The binder covers a helix and the loop that follows it on an acyl carrier protein from Opitutae, a surface where acidic side chains lie among exposed hydrophobic ones. The binder is a nanobody (VHH) of 114 residues. All structures and outcomes here are computed predictions, and none comes from an experiment.

Target sequence: MTIEQFVSVFAGALDGVKPGELCADTAFKKLPTWDSLAILTVTDAIEVEFSVLLTKTDFAAAETIQDLYEVVKTKKG

Starting nanobody: DVQLQESGGGLVQAGGSLRLSCAASGSIDSILKVGWWRQAPGKEREFVARILVGKPPRLADSVKGRFTISIDSAENTLALQMNRLKPEDTAVYYCFALDDRPYWGQGTQVTVSS

In silico complex, binder last:
């Protein structure tokens, strides 16, 4: 998977986010829409699209979408 | 802690059907997400289907239209109905629950012969 695909899946899981509005450097925790529902929907989208399970610890350690992408790449092997 | 136990696996000819069941120790209706993953020999474990509280079920593209996921509240089980099975569906199938953390069953073998 590419970083572009990952950003697209991430953004698609969030309500009120338009295509292209986010990039790899986005500090997603600072988004006004970032809450417990956003964590659930992003986690679910990554599971469905990439067959990777993310934990609360994974989200806590990541600041940008790029950070989360690296976690997902590591878990895929 | 959530305990999960799969059943219903076996050997079936291509084109056939199987129904997998997963018994849960707690109320399955209260678990945030329940689902099925599978692992074929030599491959990574892959997503098959899930039910997320308050949302329609989702299935992987490779099984969409052939598999159905459901909860039987009376039996407190998660089910995977697998129709029109193909040899490429051969795998160990794992029940999955996400509550405070992910929980996995021990797996049930499904083998589809040509």
């Amino acid at each position: 998977m590419t970083i572009e695909q990952f950003v697209s899946v991430f953004a698609g899981a969030l309500d009120g986010v338009k295509p292209g509005e986010l990039c790899a450097d986005t500090a997603f925790k600072k988004l006004p829409t970032w809450d417990s529902l956003a964590i659930l929907t992003v986690t679910d989208a990554i599971e469905v699209e990439f067959s990777v399970l993310l934990t609360k610890t994974d989200f806590a350690a990541a600041e940008t979408i790029q950070d989360l992408y690296e976690v997902v790449k590591t878990k895929k092997g | 802690d959530v305990q999960l136990q799969e059943s219903g696996g076996g050997l079936v000819q291509a084109g056939g059907s199987l129904r997998l069941s997963c018994a849960a120790s707690g109320s399955i209706d209260s678990i945030l997400k329940v689902g099925w993953w599978r692992q074929a020999p030599g491959k990574e474990r892959e997503f098959v289907a899930r039910i997320l509280v308050g949302k329609p079920p989702r299935l992987a593209d490779s099984v969409k239209g052939r598999f159905t996921i459901s909860i039987d509240s009376a039996e407190n089980t998660l089910a995977l109905q697998m129709n029109r099975l193909k040899p490429e569906d051969t795998a160990v199938y794992y029940c999955f629950a996400l509550d405070d953390r992910p929980y996995w069953g021990q797996g049930t073998q499904v083998t589809v012969s040509s």

Numbering is sequential along each chain and follows no antibody scheme. On the target, Leu40, Asp44, Glu47 and Val48 lie in the helix, and Ser51 and Leu53 in the loop. In the starting model, the nanobody's Lys33 (CDR1) forms salt bridges with Asp44 and Glu47, while its Arg50 and Arg58 (CDR2) pair with Asp44 and Glu49, respectively. Its Leu32 and Leu52 rest against Leu40, and its aromatic residues Trp37, Phe47, Phe96 and Trp104 cover the end of the helix and the loop. Each mutant is compared with the parent sequence, the best design so far, from which it is made.

Swapping Arg50 to Asn in CDR2 leaves the predicted stability of the complex about the same. The salt bridge to target Asp44 gives way to hydrogen bonds with Asp44 and Glu47. Nearby, binder Arg58 switches from Glu49 to Asp44, Phe47 gains packing on Glu47, and Leu52 loses its contact with Asp44. The gains and losses appear to balance, and the parent sequence keeps Arg50.

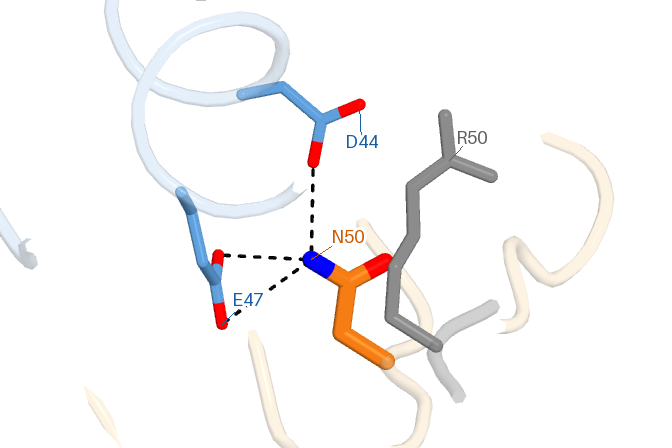
Arg50 to Asn beside target Asp44 and Glu47, with the old side chain in gray, the new one in orange and target residues in blue. Throughout, dashed lines are the polar contacts of just the one model drawn; the text follows the consensus of the predictions, so the two can differ.

Changing Leu32 to Val in CDR1 makes no appreciable difference to the modelled interface. Valine is shorter by one carbon but still reaches target Leu40, so either aliphatic side chain seems adequate. The swap is not carried forward.

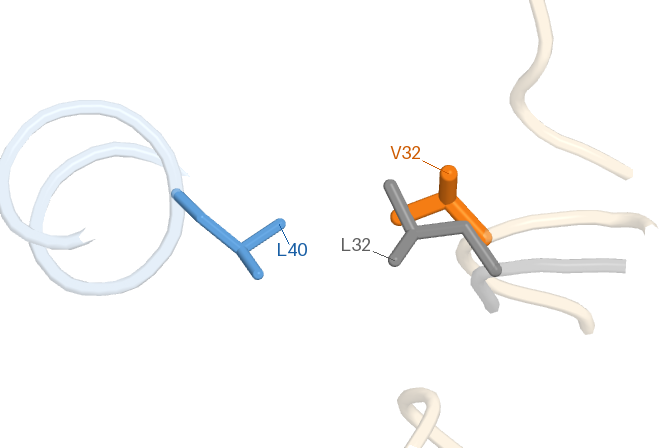
Leu32 to Val beside target Leu40.

A mutant combining Leu52 to Phe, Arg58 to Ser and Phe96 to Met is predicted to destabilize the complex severely. In the parent sequence, Leu52 touches target Leu40 and Asp44, Arg58 pairs with Glu49, and Phe96 of CDR3 lies against Leu53. The mutant cannot be placed reliably on the target, so its contacts are unknown. Altered packing and the lost charge are both plausible causes.

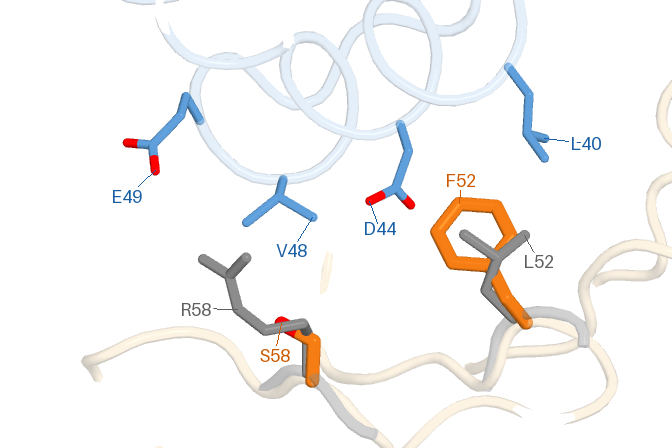
Leu52 to Phe and Arg58 to Ser, laid onto the parent's pose near target Leu40, Asp44, Val48 and Glu49.

With Arg50 to Lys and Leu52 to Asn, the modelled interface deteriorates sharply. Lysine retains the charge that faced target Asp44, while asparagine puts a polar amide where leucine met Leu40. No dependable binding arrangement emerges, and this mutant alone cannot separate the effects of the swaps.

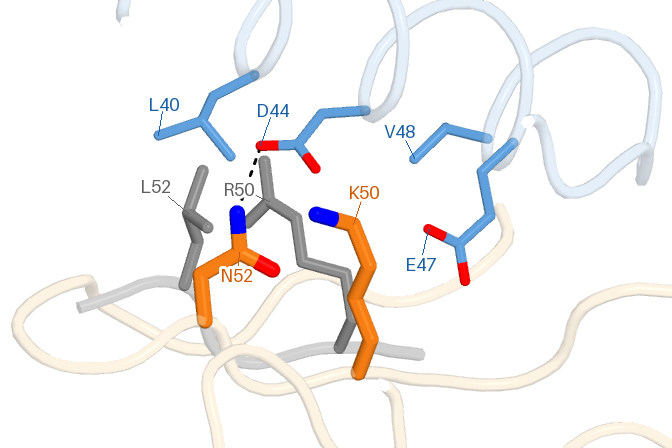
Arg50 to Lys and Leu52 to Asn, with target Leu40, Asp44, Glu47 and Val48.

Pairing Arg50 to His with Leu52 to Val is predicted to destabilize the complex. Histidine is shorter than arginine and mostly neutral, so it probably cannot preserve the salt bridge to target Asp44, and valine has less reach toward Leu40. These remain inferences because the binder's position is uncertain.

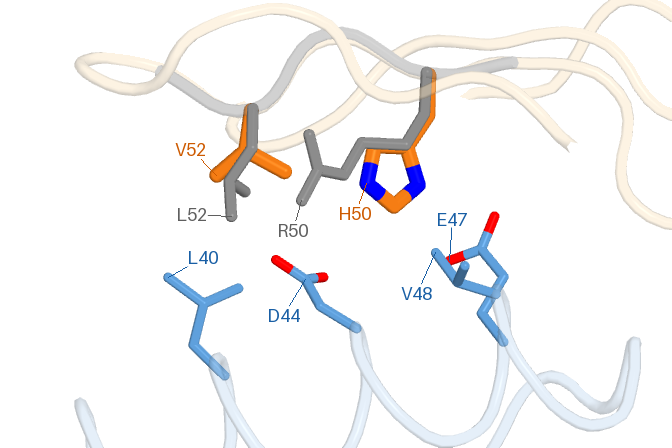
Arg50 to His and Leu52 to Val, with target Leu40, Asp44, Glu47 and Val48.

On its own, Arg50 to Lys makes the modelled interface deteriorate greatly. The parent's arginine pairs with target Asp44, whereas the mutant has no well-defined placement. Since neutral asparagine is tolerated here, charge is a poor guide. Arginine and asparagine both end in flat hydrogen-bonding groups, and that geometry may suit the site better than lysine's amine.

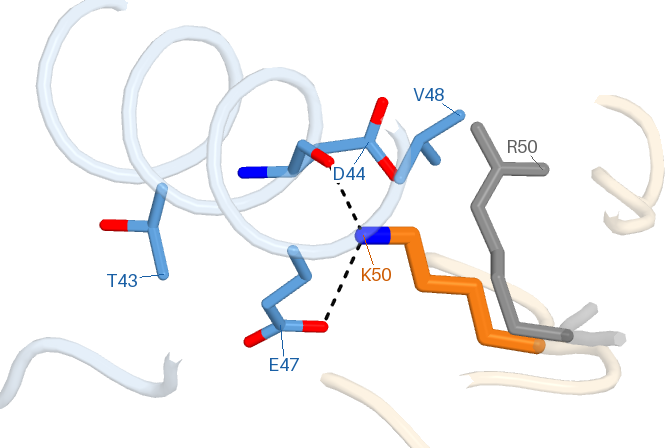
Arg50 to Lys near target Thr43, Asp44, Glu47 and Val48.

Together, Val34 to Ile in CDR1 and Leu98 to Phe in CDR3 are predicted to stabilize the complex. Neither position touches the target consistently, before or after. Elsewhere, binder Phe47 gains packing on target Glu47, and binder Leu52 loses it on Asp44. The larger side chains may adjust the nanobody's own packing, but the contacts do not explain the gain. This mutant becomes the parent sequence.

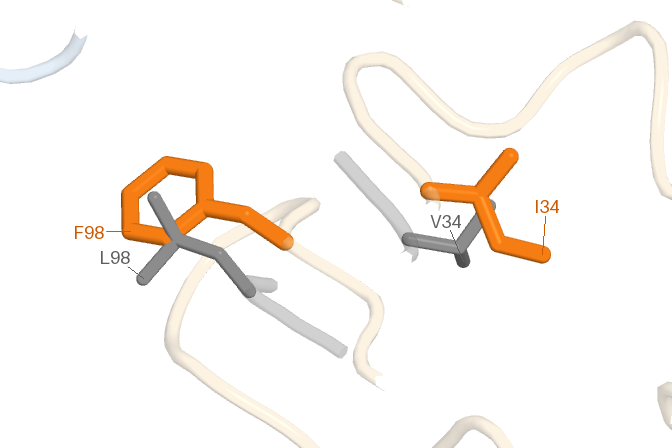
Val34 to Ile and Leu98 to Phe, with no target residue close enough to draw.

When Arg50 to Gln accompanies Phe96 to Leu, the modelled interface deteriorates severely. The swaps remove the charge that paired with target Asp44 and the ring that lay against Leu53. Glutamine resembles the tolerated asparagine, though its extra carbon could misplace the amide. Without a trustworthy model of the complex, neither swap can be singled out.

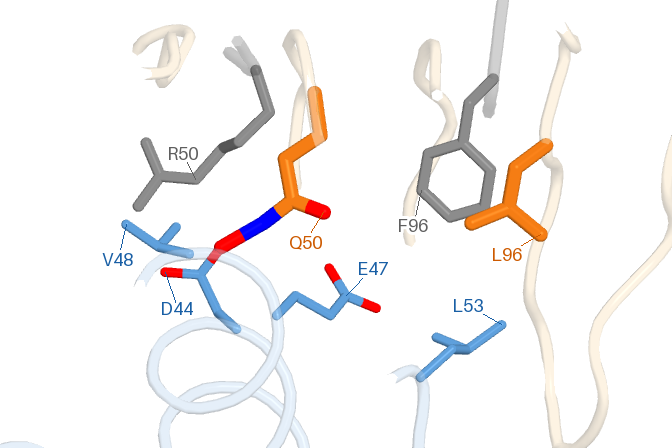
Arg50 to Gln and Phe96 to Leu, with target Asp44, Glu47, Val48 and Leu53.

With Asp29 to Phe, Arg50 to Asn and Pro102 to Gln, the modelled interface improves. Asn50 again replaces a salt bridge with hydrogen bonds to target Asp44 and Glu47, and binder Arg58 again moves from Glu49 to Asp44. Gln102 in CDR3 reaches target Leu53, where proline had no regular contact, while position 29 in CDR1 stays off the interface. Binder Trp37 adds a hydrogen bond to Glu47, and Leu52 regains its contact with Asp44.

Asn50 alone made little difference in the starting design, so the benefit probably depends on the accompanying swaps or on the changed parent. All three swaps are carried into the new parent sequence.

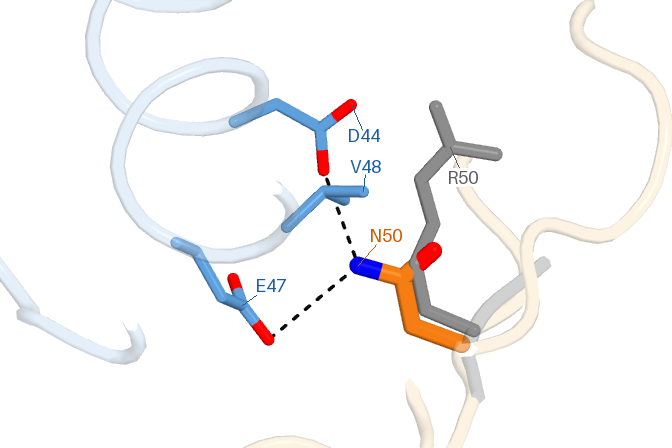
Arg50 to Asn beside target Asp44, Glu47 and Val48.

Combining Lys33 to Arg with Leu52 to Ser is predicted to destabilize the complex strongly. Arg33 keeps the salt bridge to target Glu47 but loses the one to Asp44. Ser52 hydrogen-bonds to Asp44 in place of leucine's packing, and target Leu40 loses contact with both this position and binder Leu32. A new salt bridge from binder Asp100 to target Lys56 apparently cannot compensate.

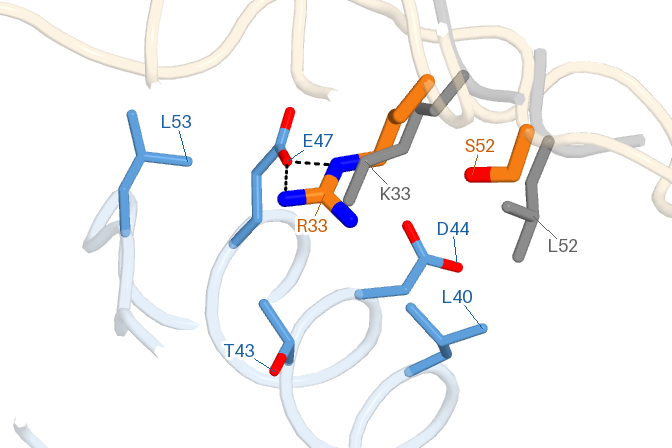
Lys33 to Arg and Leu52 to Ser, with target Leu40, Thr43, Asp44, Glu47 and Leu53.

The swaps Leu32 to Ile, Lys33 to Tyr and Phe96 to Tyr bring a large deterioration in the modelled interface. The parent's contacts with target Leu40 and Leu53 might survive the modest changes at 32 and 96, but tyrosine cannot reproduce Lys33's salt bridges to Asp44 and Glu47. The lost charge is only a suspect, since the swaps come together and the binding geometry is unresolved.

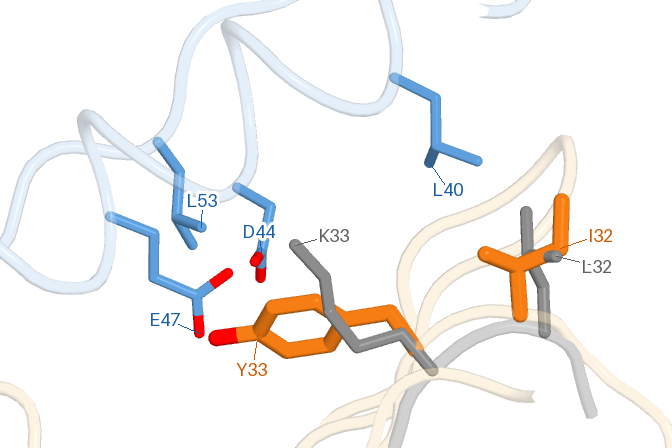
Lys33 to Tyr and Leu32 to Ile, laid onto the parent's pose near target Leu40, Asp44, Glu47 and Leu53.

In the mutant carrying Leu52 to Tyr and Arg58 to Asn, the modelled interface deteriorates. Tyr52 still lies against target Leu40 and Asp44, but binder Leu32 loses touch with Leu40, perhaps displaced by the ring. Asn58 preserves arginine's packing on target Val48 while reducing the Asp44 salt bridge to a hydrogen bond. Either change could account for the cost.

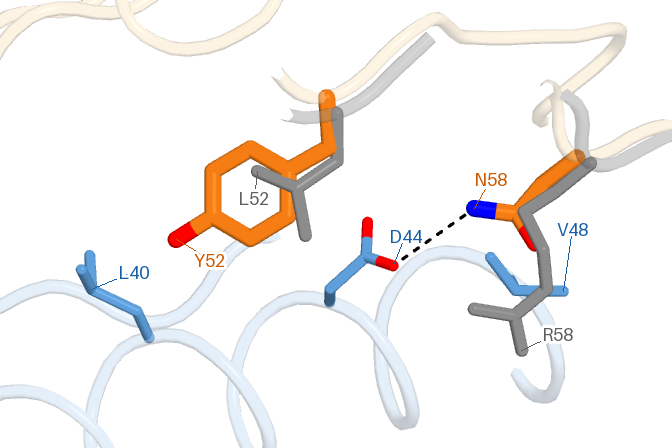
Leu52 to Tyr and Arg58 to Asn, with target Leu40, Asp44 and Val48.

Lys33 to Arg, Asn50 to Arg and Arg58 to Asn are jointly predicted to destabilize the complex greatly. All three parent residues engage target Asp44, and the first two also reach Glu47. Two bulky arginines may crowd this network as position 58 loses its charge, although the mutant's placement is too uncertain to show it.

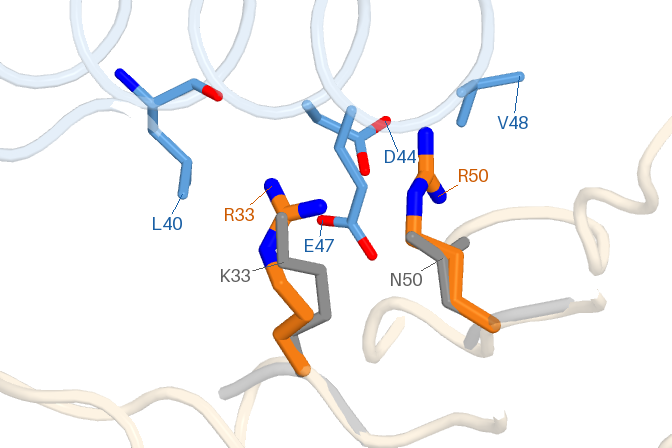
Lys33 to Arg and Asn50 to Arg, laid onto the parent's pose near target Leu40, Asp44, Glu47 and Val48.

Taken alone, Lys33 to Arg causes the modelled interface to deteriorate sharply. Lysine forms salt bridges with both target Asp44 and Glu47, whereas arginine pairs with Glu47 and merely rests against Asp44. Binder Asp100 again finds target Lys56 without making up the difference. The compact amine of lysine probably fits between the carboxylates in a way that arginine's broad guanidinium group cannot.

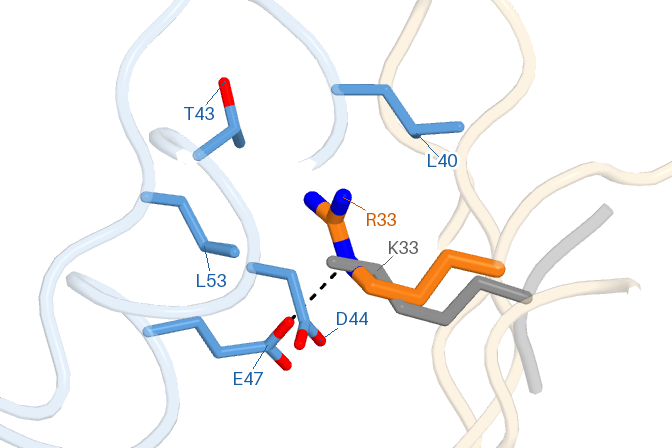
Lys33 to Arg among target Leu40, Thr43, Asp44, Glu47 and Leu53.

Swapping Leu52 to Pro is predicted to destabilize the complex severely. Proline only grazes target Asp44 and no longer reaches Leu40, which also loses its contact with binder Leu32. Uncovering this hydrophobic residue is a likely cost, and proline's constrained backbone may distort CDR2 as well.

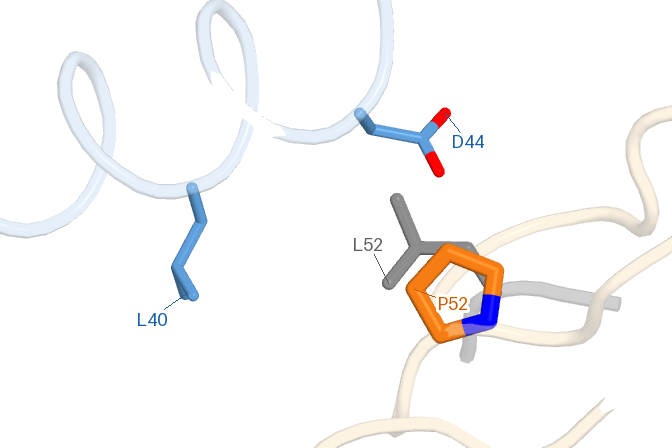
Leu52 to Pro beside target Leu40 and Asp44.

Changing Arg58 to Lys in CDR2 is predicted to stabilize the complex. Lysine keeps both the salt bridge to target Asp44 and the packing on Val48, so the contacts alone do not explain the gain. Its slimmer tip may fit more easily around a carboxylate already shared by binder Lys33 and Asn50. The same exchange was very costly at position 50, which shows how much a conservative swap depends on its setting. Lys58 joins the parent sequence.

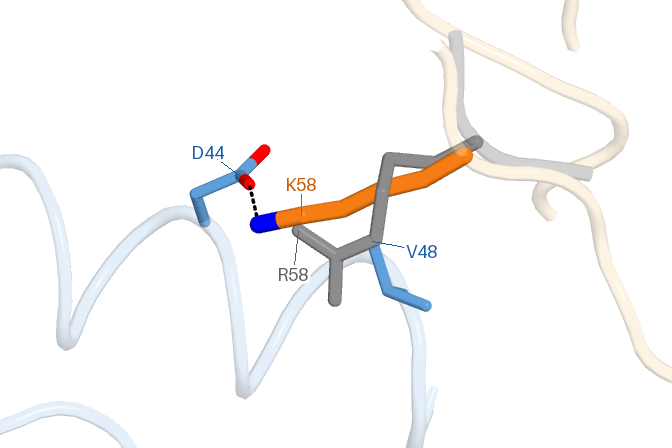
Arg58 to Lys beside target Asp44 and Val48.

After Ser30 to Gly in CDR1, with Asp99 to Ser and Arg101 to Gly in CDR3, the modelled interface is essentially unchanged. None of these positions makes a lasting contact with the target in either design, which probably explains their tolerance. The parent sequence is retained.

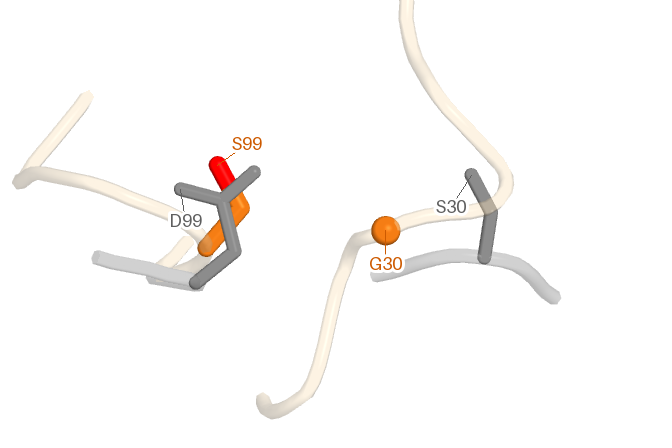
Ser30 to Gly and Asp99 to Ser, with the parent laid onto the mutant's pose and no target residue close enough to draw.

A mutant with Leu32 to Phe, Leu52 to Tyr and Phe96 to Asp is predicted to destabilize the complex strongly. Phe32 packs against target Leu40, which leucine only brushes in this parent, and Tyr52 keeps its predecessor's packing while adding a hydrogen bond to Glu47. Binder Lys58 and Phe98 also gain packing, on Asp44 and Leu53 respectively.

However, Asp96 gives up the aromatic contact with target Leu53 and brings a negative charge close to Glu47. Binder Lys33 loses its salt bridge to Asp44, and Trp104 parts from Leu53. Repulsion and these losses plausibly outweigh the new contacts, though the effect of Asp96 is not isolated.

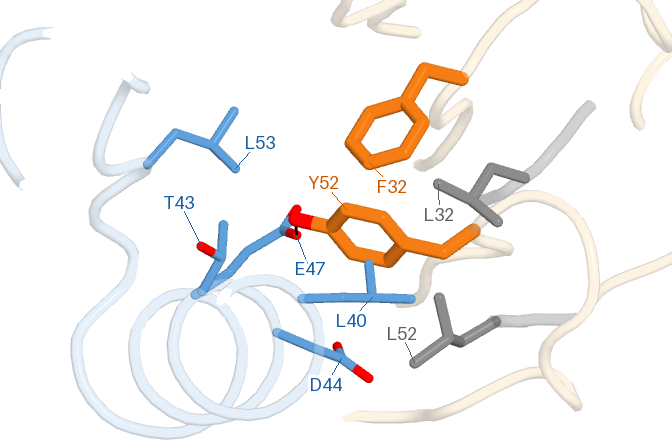
Leu52 to Tyr and Leu32 to Phe, with target Leu40, Thr43, Asp44, Glu47 and Leu53.

By itself, Arg101 to Gly leaves the predicted stability about where it is. Neither residue engages the target steadily, suggesting that a positive charge contributes little from this part of CDR3, even against an acidic surface. The swap is not kept.

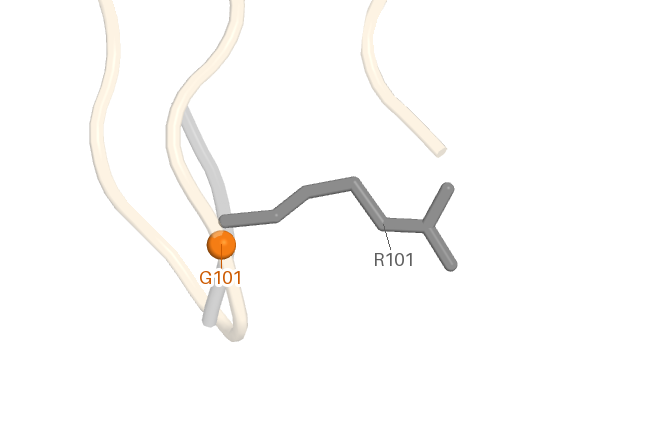
Arg101 to Gly, with no target residue close enough to draw.

The best design overall carries Asp29 to Phe, Val34 to Ile, Arg50 to Asn, Arg58 to Lys, Leu98 to Phe and Pro102 to Gln. Together these swaps are predicted to stabilize the complex greatly relative to the start, and the interface is modelled with confidence.

Final nanobody: DVQLQESGGGLVQAGGSLRLSCAASGSIFSILKIGWWRQAPGKEREFVANILVGKPPKLADSVKGRFTISIDSAENTLALQMNRLKPEDTAVYYCFAFDDRQYWGQGTQVTVSS

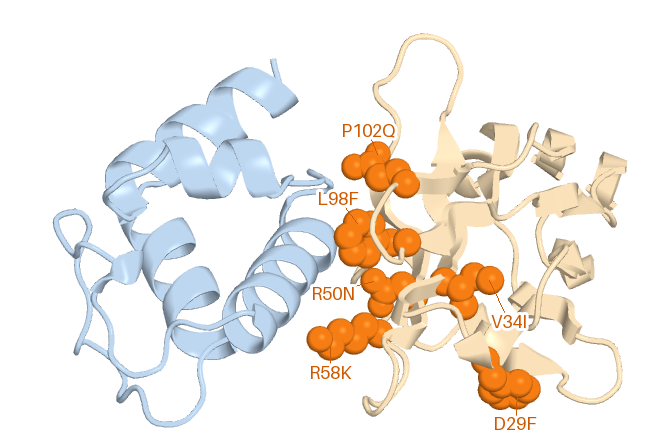
The whole final complex, with the target in pale blue, the binder in pale orange and the side chains that differ from the start as orange spheres.

Against this target, the predictions favor a closely fitted polar network around Asp44 and Glu47. The binder supplies it with Lys33 bridging both carboxylates, Asn50 hydrogen-bonding to both, and Lys58 pairing with Asp44 while lying against Val48. Around that network they favor hydrophobic cover: binder Leu52 on target Leu40, framework Trp37 and Phe47 over the helix end and Ser51, and Phe96 and Trp104, joined by Gln102, on Leu53. Trp37 also hydrogen-bonds to Glu47, and Phe47 makes a backbone hydrogen bond to Ser51, though these framework residues are never varied. Ile34 and Phe98 are favored as a pair, and Phe29 only as part of a combination.

The predictions disfavor arginine at binder position 33, lysine at 50 and proline at 52, each very costly alone. Every other replacement of Leu52, and every replacement of Phe96, also fares poorly, though only combinations test them, and an acidic side chain near target Glu47 looks best avoided. Binder positions 30, 99 and 101 appear tolerant, while at the center of the interface a side chain needs a suitable length and shape as well as a compatible charge.